The binder covers a patch of NEMF, a subunit of the ribosome quality control complex, where a helix rich in lysine and arginine lies among loops that expose methionine, proline and phenylalanine side chains. The binder is a helical miniprotein of 77 residues that meets this surface mainly through its second and third helices. All structures and binding outcomes here are predictions from a modelled interface, not measurements.

Target sequence: MKGRFTTVDIRAVIAEINASYIGMRVNNVYDIDNKTYLIRLQKPDSKAVLLIESGTRVHSTDFEWPKNMMPSGFAMKCRKHLKTRRLTQIKQLGMDRIVDIQFGSDEAAYHLIVELYDRGNIILADHEYTILNLLRFRTAEAEDVKIAVRERYPVESARPPEPLITLDRLSDILSQAQHGEQVKRVLNPHLRESHFHVTLL

Starting binder: GLEELIKEYKKRVSKKTRVRKRFKPWLEKEAKDVVEKLKEVNPNASDKELKKMLDVYIDDAIETLEEFNEEYPGDDD

Predicted starting complex, target first:
Amino acid sequence: MKGRFTTVDIRAVIAEINASYIGMRVNNVYDIDNKTYLIRLQKPDSKAVLLIESGTRVHSTDFEWPKNMMPSGFAMKCRKHLKTRRLTQIKQLGMDRIVDIQFGSDEAAYHLIVELYDRGNIILADHEYTILNLLRFRTAEAEDVKIAVRERYPVESARPPEPLITLDRLSDILSQAQHGEQVKRVLNPHLRESHFHVTLL
Amino acid sequence: GLEELIKEYKKRVSKKTRVRKRFKPWLEKEAKDVVEKLKEVNPNASDKELKKMLDVYIDDAIETLEEFNEEYPGDDD
Repeated sequence: MKGRFTTVDIRAVIAEINASYIGMRVNNVYDIDNKTYLIRLQKPDSKAVLLIESGTRVHSTDFEWPKNMMPSGFAMKCRKHLKTRRLTQIKQLGMDRIVDIQFGSDEAAYHLIVELYDRGNIILADHEYTILNLLRFRTAEAEDVKIAVRERYPVESARPPEPLITLDRLSDILSQAQHGEQVKRVLNPHLRESHFHVTLL
Repeated sequence: GLEELIKEYKKRVSKKTRVRKRFKPWLEKEAKDVVEKLKEVNPNASDKELKKMLDVYIDDAIETLEEFNEEYPGDDD
């Protein structure tokens, strides 16, 4: 079984879901256990099931998961707001291991935010990211912000993607290179947080 | 403490909507989960403050139980 998703795993699953499941309507939401949820998606000639495991993974599944469990309060809240809405967007929030799954559009949009790090979380929020329900209440470390019902999910706190180095910045870095020093060694500290390494050397 | 808040949660839900026998274990679990989570995140809050914070969760539980009654029709067991 796949362990906890890395950033590469997240990008791969986002690409798959964008290619295959955008536009499908939510048929139902089920809980499997206190951290694992299924979203059944449907369109006239196709069905899919997304598995979301808090702190671990998000992906489609063909496995027959147990049904007819008494749904959790979180599952029922998800059914209330998500049933019949189309899956319209899925994205990673910045460079963090957080997936934002959008259902519906504009003022009718809802978000299922999945945290794939630490103890994990799944958060249901409205179009303004006001939290409607969630699996785990917590205080966000950086600003003492509470992650709880009626609070706003701090989407702006996600680390932005590393931008490509501009020509000006690259010129500055290279101009600081000492005589005899390899360009790769000068550039790698500045690109270390990227999933992309300098291959020009 | 925790037991008093859990009893308060269940009492307020039961006052506002019918809680069928089959759903009482569900209500117990939800009340425990909410009260424990609220105390964990608000360790310095008074019981009065925690009781106010229960309002939104109690409303959600009432709504959920009404949907259970609709989705799972039948006799009270």

Each variant is made from and compared with the reference, the best design up to that point. Mutations are always in the binder, and their contact partners are marked as the target's.

The first variant combines F23->D, E30->A and E71->R. In the starting design, F23 rests on target M70, E30 hydrogen-bonds to the backbone of target G73, and E71 forms a salt bridge with target R79. Predicted affinity decreases sharply, and no reliable pose emerges. Losing a hydrophobic contact, losing a hydrogen bond and placing arginine against arginine could each contribute.

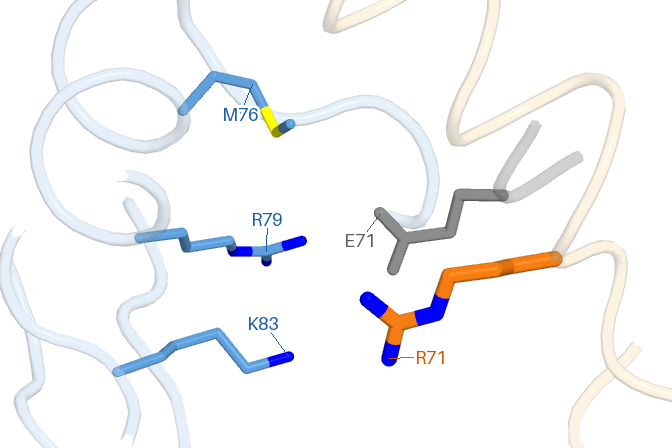
E71->R beside target M76, R79 and K83, with the old side chain in gray, the new one in orange and target residues in blue. Here and below, any dashes link polar atoms that lie close in one sampled model; the text follows the consensus of the predictions, so the two can differ.

D60->Y, F68->L and E71->I alter the third helix, where D60 and E71 pair with target K77 and R79, and F68 covers target M70, P71 and M76. The set is expected to hurt badly. The binder cannot be placed with confidence, plausibly because two acids facing a basic helix disappear along with an aromatic ring.

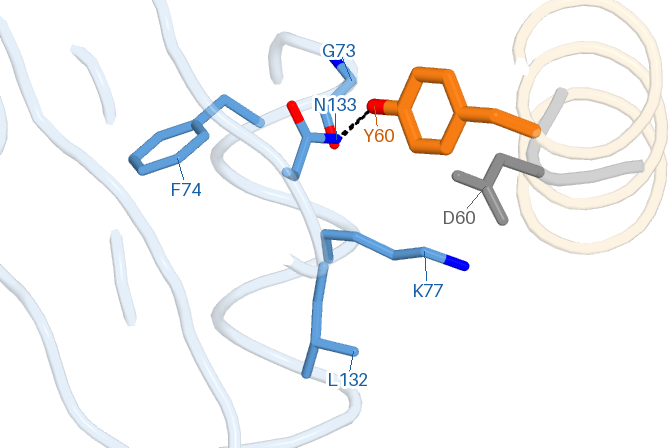
D60->Y near target G73, K77 and N133.

E30->H, E40->N and Y57->V replace, respectively, the hydrogen-bond partner of target G73, the salt-bridge partner of target R119 and a ring lying on target F137 and V149. This variant greatly underperforms in silico and has no dependable pose. Valine probably lacks the reach of tyrosine, but its effect cannot be separated from the others.

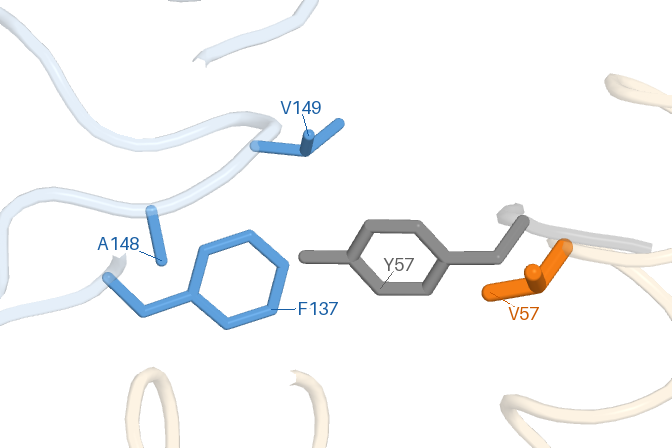
Y57->V, laid onto the reference pose, with target F137, A148 and V149.

E30->K, L38->K and F68->I change the residues that meet target G73, target F137 and the target's M70, P71 and M76 cluster. The variant is predicted to bind much more weakly, with its placement uncertain. Added lysines seem ill suited to a basic surface, and isoleucine may cover the cluster less well than a flat ring.

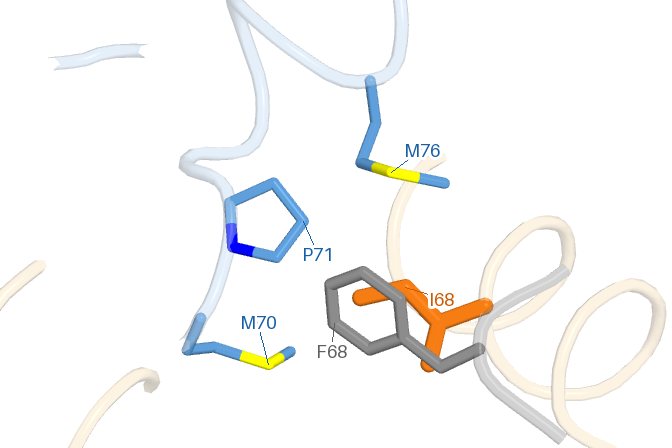
F68->I with target M70, P71 and M76.

V41->G, P43->E and T64->V come next. V41 sits against target F137, R138 and K146, the loop residue P43 has no steady partner, and T64 touches target M76. Predicted affinity increases greatly, and all three mutations enter the reference. G41 only grazes target F137, E43 makes no lasting contact, and V64 stays on target M76. Binder K29 gains a hydrogen bond to target N34, while K37 loses one to the backbone of target L135. Valine likely suits the methionine better than polar threonine does, and the other two changes may let the turn between helices relax, though none is tested alone.

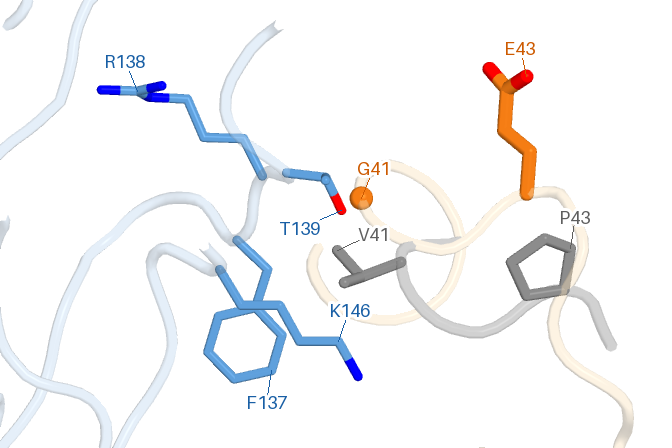
V41->G and P43->E near target F137, R138, T139 and K146.

D33->N, Y57->H and D60->N modify an acid that brushes target N34, the ring on target F137 and V149, and the acid paired with target K77. They are predicted to destabilize the complex. N33 has no steady contact, H57 keeps only target F137, and N60 holds target K77 by a hydrogen bond. New bonds from the binder's loop to target T139 and E141 apparently do not make up for the losses.

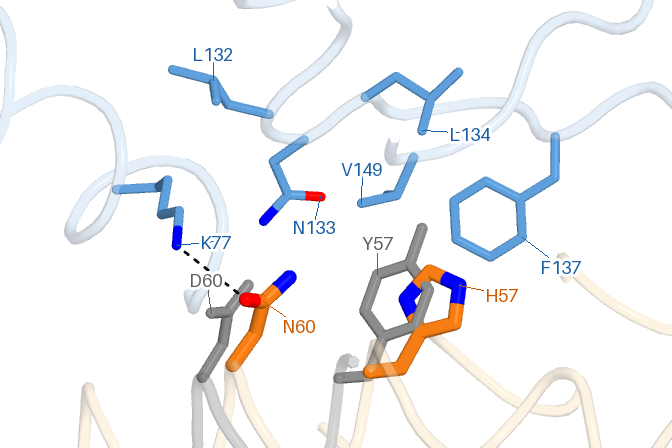
Y57->H and D60->N with target K77, N133, F137 and V149.

Another variant pairs Y57->H and D60->N with I6->V, at a first-helix position with no steady target contact. It also underperforms in silico. H57 again loses target V149, and N60 again trades the salt bridge for a hydrogen bond, although binder E63 now pairs with target K77. The repeat points to the shared pair of mutations without saying which matters more.

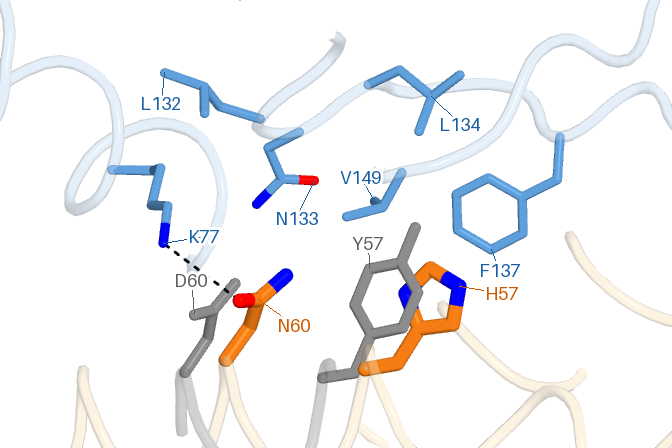
Y57->H and D60->N among target K77, L134, F137 and V149.

N42->Y, V56->N and Y57->R all face one hydrophobic patch: N42 skims target F137, V56 touches target V149, and Y57 touches both. The result is a large decrease in predicted affinity. Y42 settles on target F137, N56 hydrogen-bonds to target R150, and R57 bonds to target N133 and the backbone of target L134. These polar links seem a poor exchange for nonpolar packing.

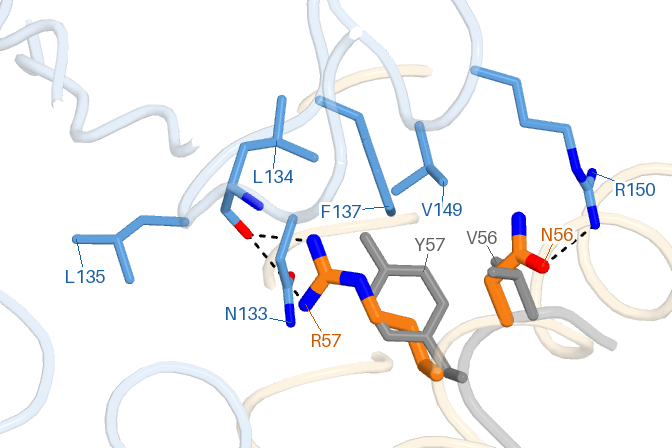
Y57->R and V56->N with target N133, L134, F137, V149 and R150.

V56->W, E63->D and V64->M enlarge the valines on target V149 and M76 and shorten the acid paired with target K80. The combination is expected to hurt severely, and it yields no trustworthy pose. The larger side chains may crowd the interface, while aspartate may fall short of the lysine.

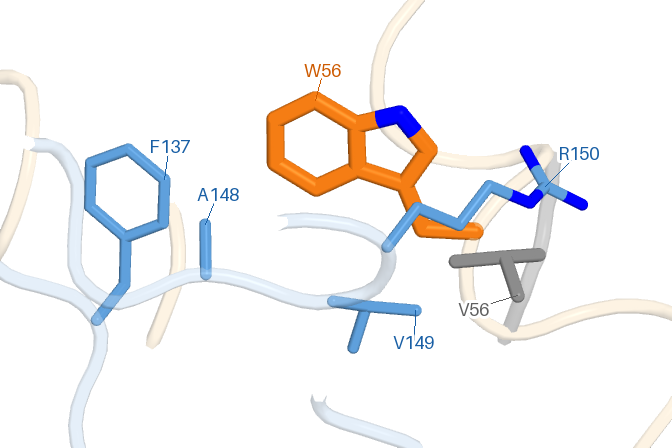
V56->W beside target F137, V149 and R150.

With E30->S, E40->K and E67->F, the binder gives up glutamates that contact target G73, R119 and M76. Binding is predicted to be far weaker, and the modelled position is unreliable. Removing so much negative charge opposite a basic surface is a likely cause, especially with a lysine where target R119 had an acidic partner.

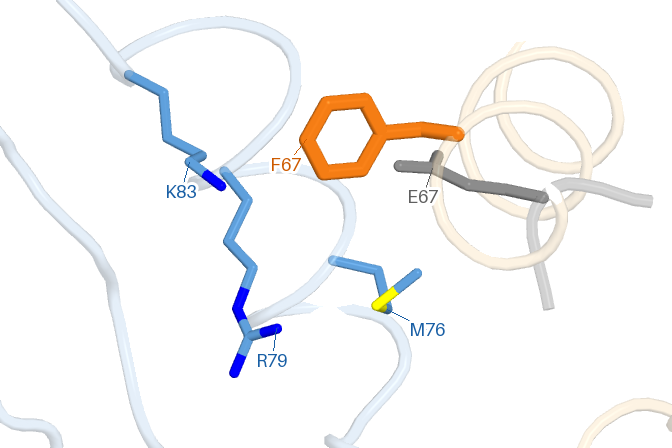
E67->F near target M76, R79 and K83.

F23->G, Y57->M and E63->R affect the ring on target M70, the ring on target F137 and V149, and the salt bridge to target K80. Together they are predicted to destabilize the complex strongly. G23 and R63 have no steady partners, whereas M57 keeps both of the tyrosine's. The lost contacts at 23 and 63 are the more visible explanation, even though binder E67 takes over the bridge to target K80.

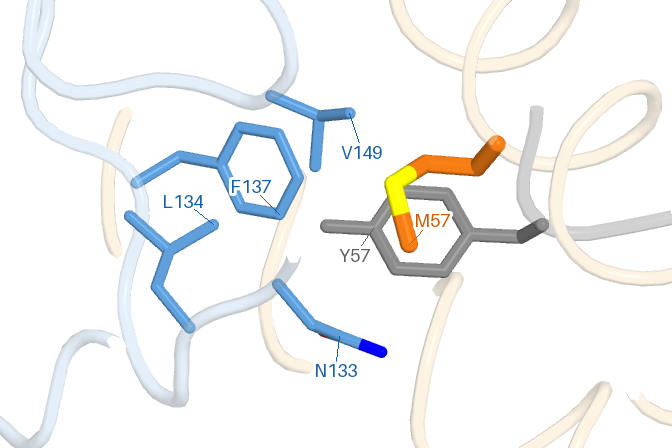
Y57->M with target N133, L134, F137 and V149.

D33->N, K37->Q and L38->I lie along the second helix. In the reference, D33 brushes target N34, K37 hydrogen-bonds to the backbone of target L134, and L38 leans on target F137. Predicted affinity decreases. N33 fits more closely against target N34, but Q37 and I38 make only glancing contacts, and binder Y57 loses target V149. Looser packing around target F137 and V149 may be responsible.

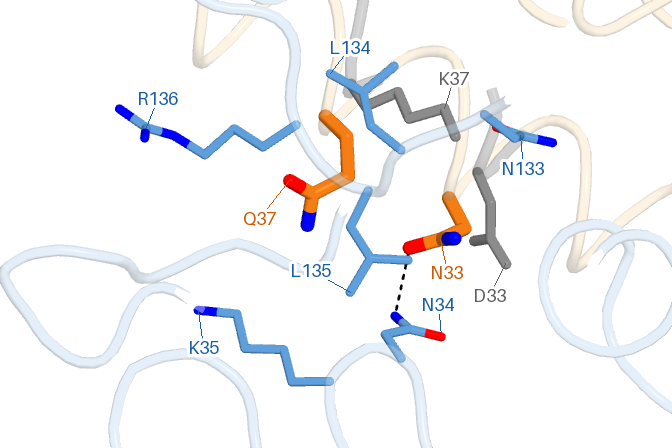
K37->Q and D33->N near target N34, K35, L134 and L135.

D60->Y, E63->D and F68->I change the partners of target K77 and K80 and the ring over target M70, P71 and M76. The variant underperforms by a wide margin in silico. It has no credible pose whose contacts could explain this, but each mutation has already appeared in another variant with the same fate.

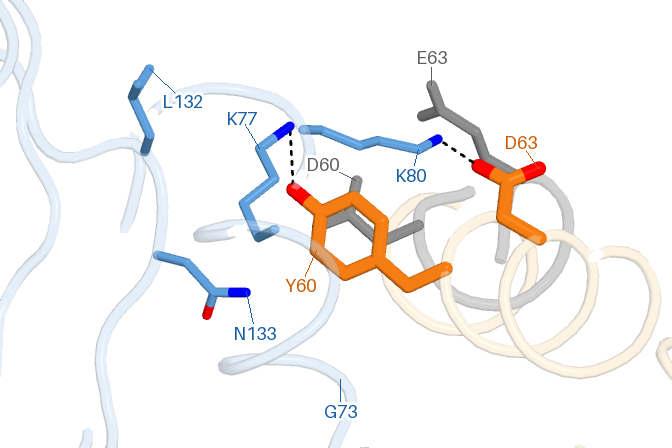
D60->Y and E63->D with target G73, K77, K80 and N133.

K29->L, L38->F and V64->R replace the hydrogen-bond partner of target N34 and the aliphatic side chains on target F137 and M76. Much weaker binding is predicted, with no well-defined placement. A long, charged arginine seems a poor match for target M76, particularly with target R79 nearby, though the other mutations may share the blame.

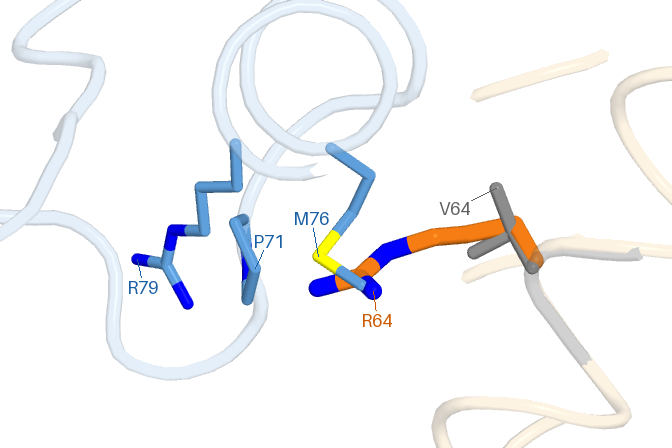
V64->R, laid onto the reference pose, with target P71, M76 and R79.

K37->N, D60->N and F68->Y act on the bond to the backbone of target L134, the salt bridge to target K77 and the ring over target M70, P71 and M76. This variant is predicted to bind more tightly and becomes the reference, carrying all three mutations forward. The pose shifts. N37 hydrogen-bonds to both the side chain and backbone of target N34, and N60 lies against target G73 and K77 while bonding to target N133. Y68 stays on target M70 and P71 and adds a bond to the backbone of target M69. Binder W26 also gains packing against target P71 and S72, while Y57 leaves target V149. The gain probably reflects this rearranged network as a whole, since D60->N also appeared in two variants that underperformed.

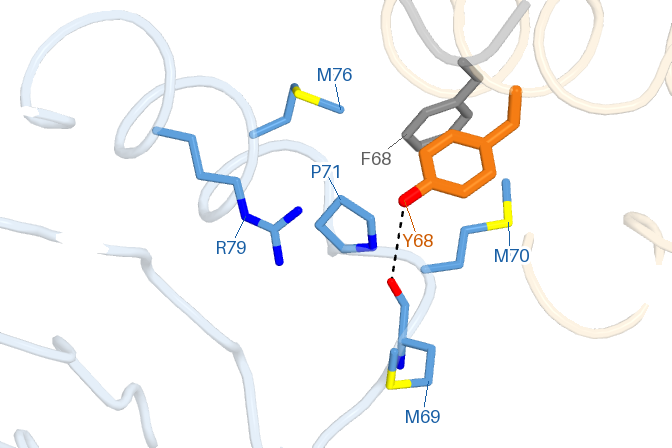
F68->Y with target M69, M70, P71 and M76.

L38->I, E49->K and Y57->H start from that shifted pose. Here L38 touches target R136, E49 has no steady partner, and Y57 lies on target L135 and F137 while hydrogen-bonding to the backbone of target L134 and L135. The mutations are expected to hurt and are not kept. I38 and H57 both rest on target F137, but the tyrosine's backbone bonds are gone, and binder W26 loses its added packing. Histidine is probably too short to do everything tyrosine does here.

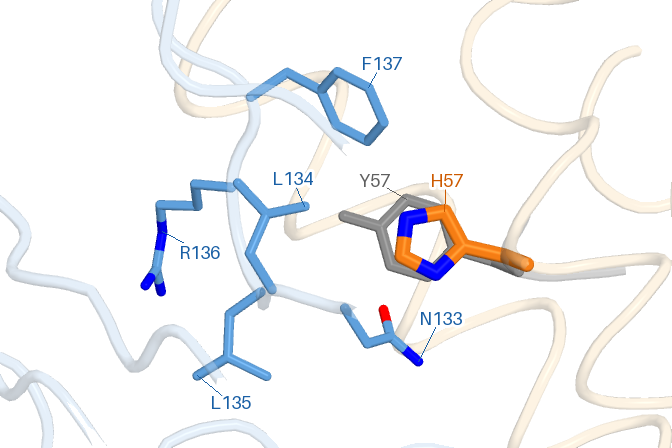
Y57->H with target L134, L135, R136 and F137.

The best design overall carries K37->N, V41->G, P43->E, D60->N, T64->V and F68->Y, and it is predicted to bind far more tightly than the starting binder.

Final sequence: GLEELIKEYKKRVSKKTRVRKRFKPWLEKEAKDVVENLKEGNENASDKELKKMLDVYIDNAIEVLEEYNEEYPGDDD

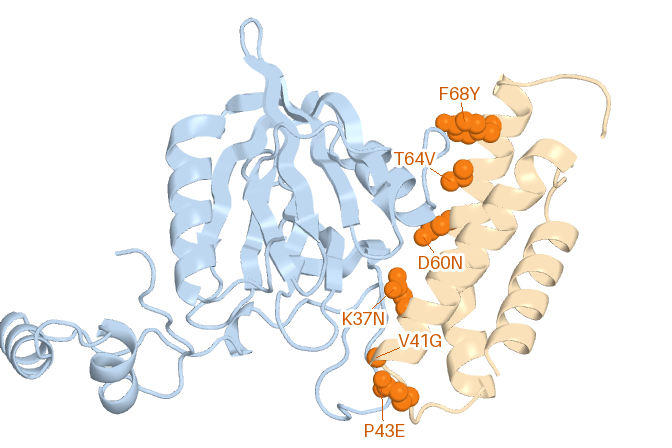
The whole final complex, with the target in pale blue, the binder in pale orange and the side chains that differ from the start as orange spheres.

Because mutations always came in groups, preferences at single positions are inferences. The predictions favor a binder that covers two hydrophobic patches. Around target M70, P71 and M76, they favor aromatic rings at binder positions 23, 26 and 68, with tyrosine at 68 adding a backbone hydrogen bond, and a compact nonpolar valine at 64. Around target L135, R136, F137 and V149, they favor binder L38, M53, V56 and especially Y57, every replacement of which came with lower predicted affinity.

Between and beside these patches, the predictions favor glutamate at binder position 30 for the backbone of target G73, at 40 and 43 near target K35 and R119, and at 63 for target K77 and K80. Asparagines at 37 and 60 suit target N34 and N133 in the final pose, with glycine at 41 leading into the binder's loop. The predictions argue against swapping interface acids for bases, shrinking the aromatic anchors, putting bulky residues at 56, 60 or 64, and trading nonpolar packing for extra hydrogen bonds.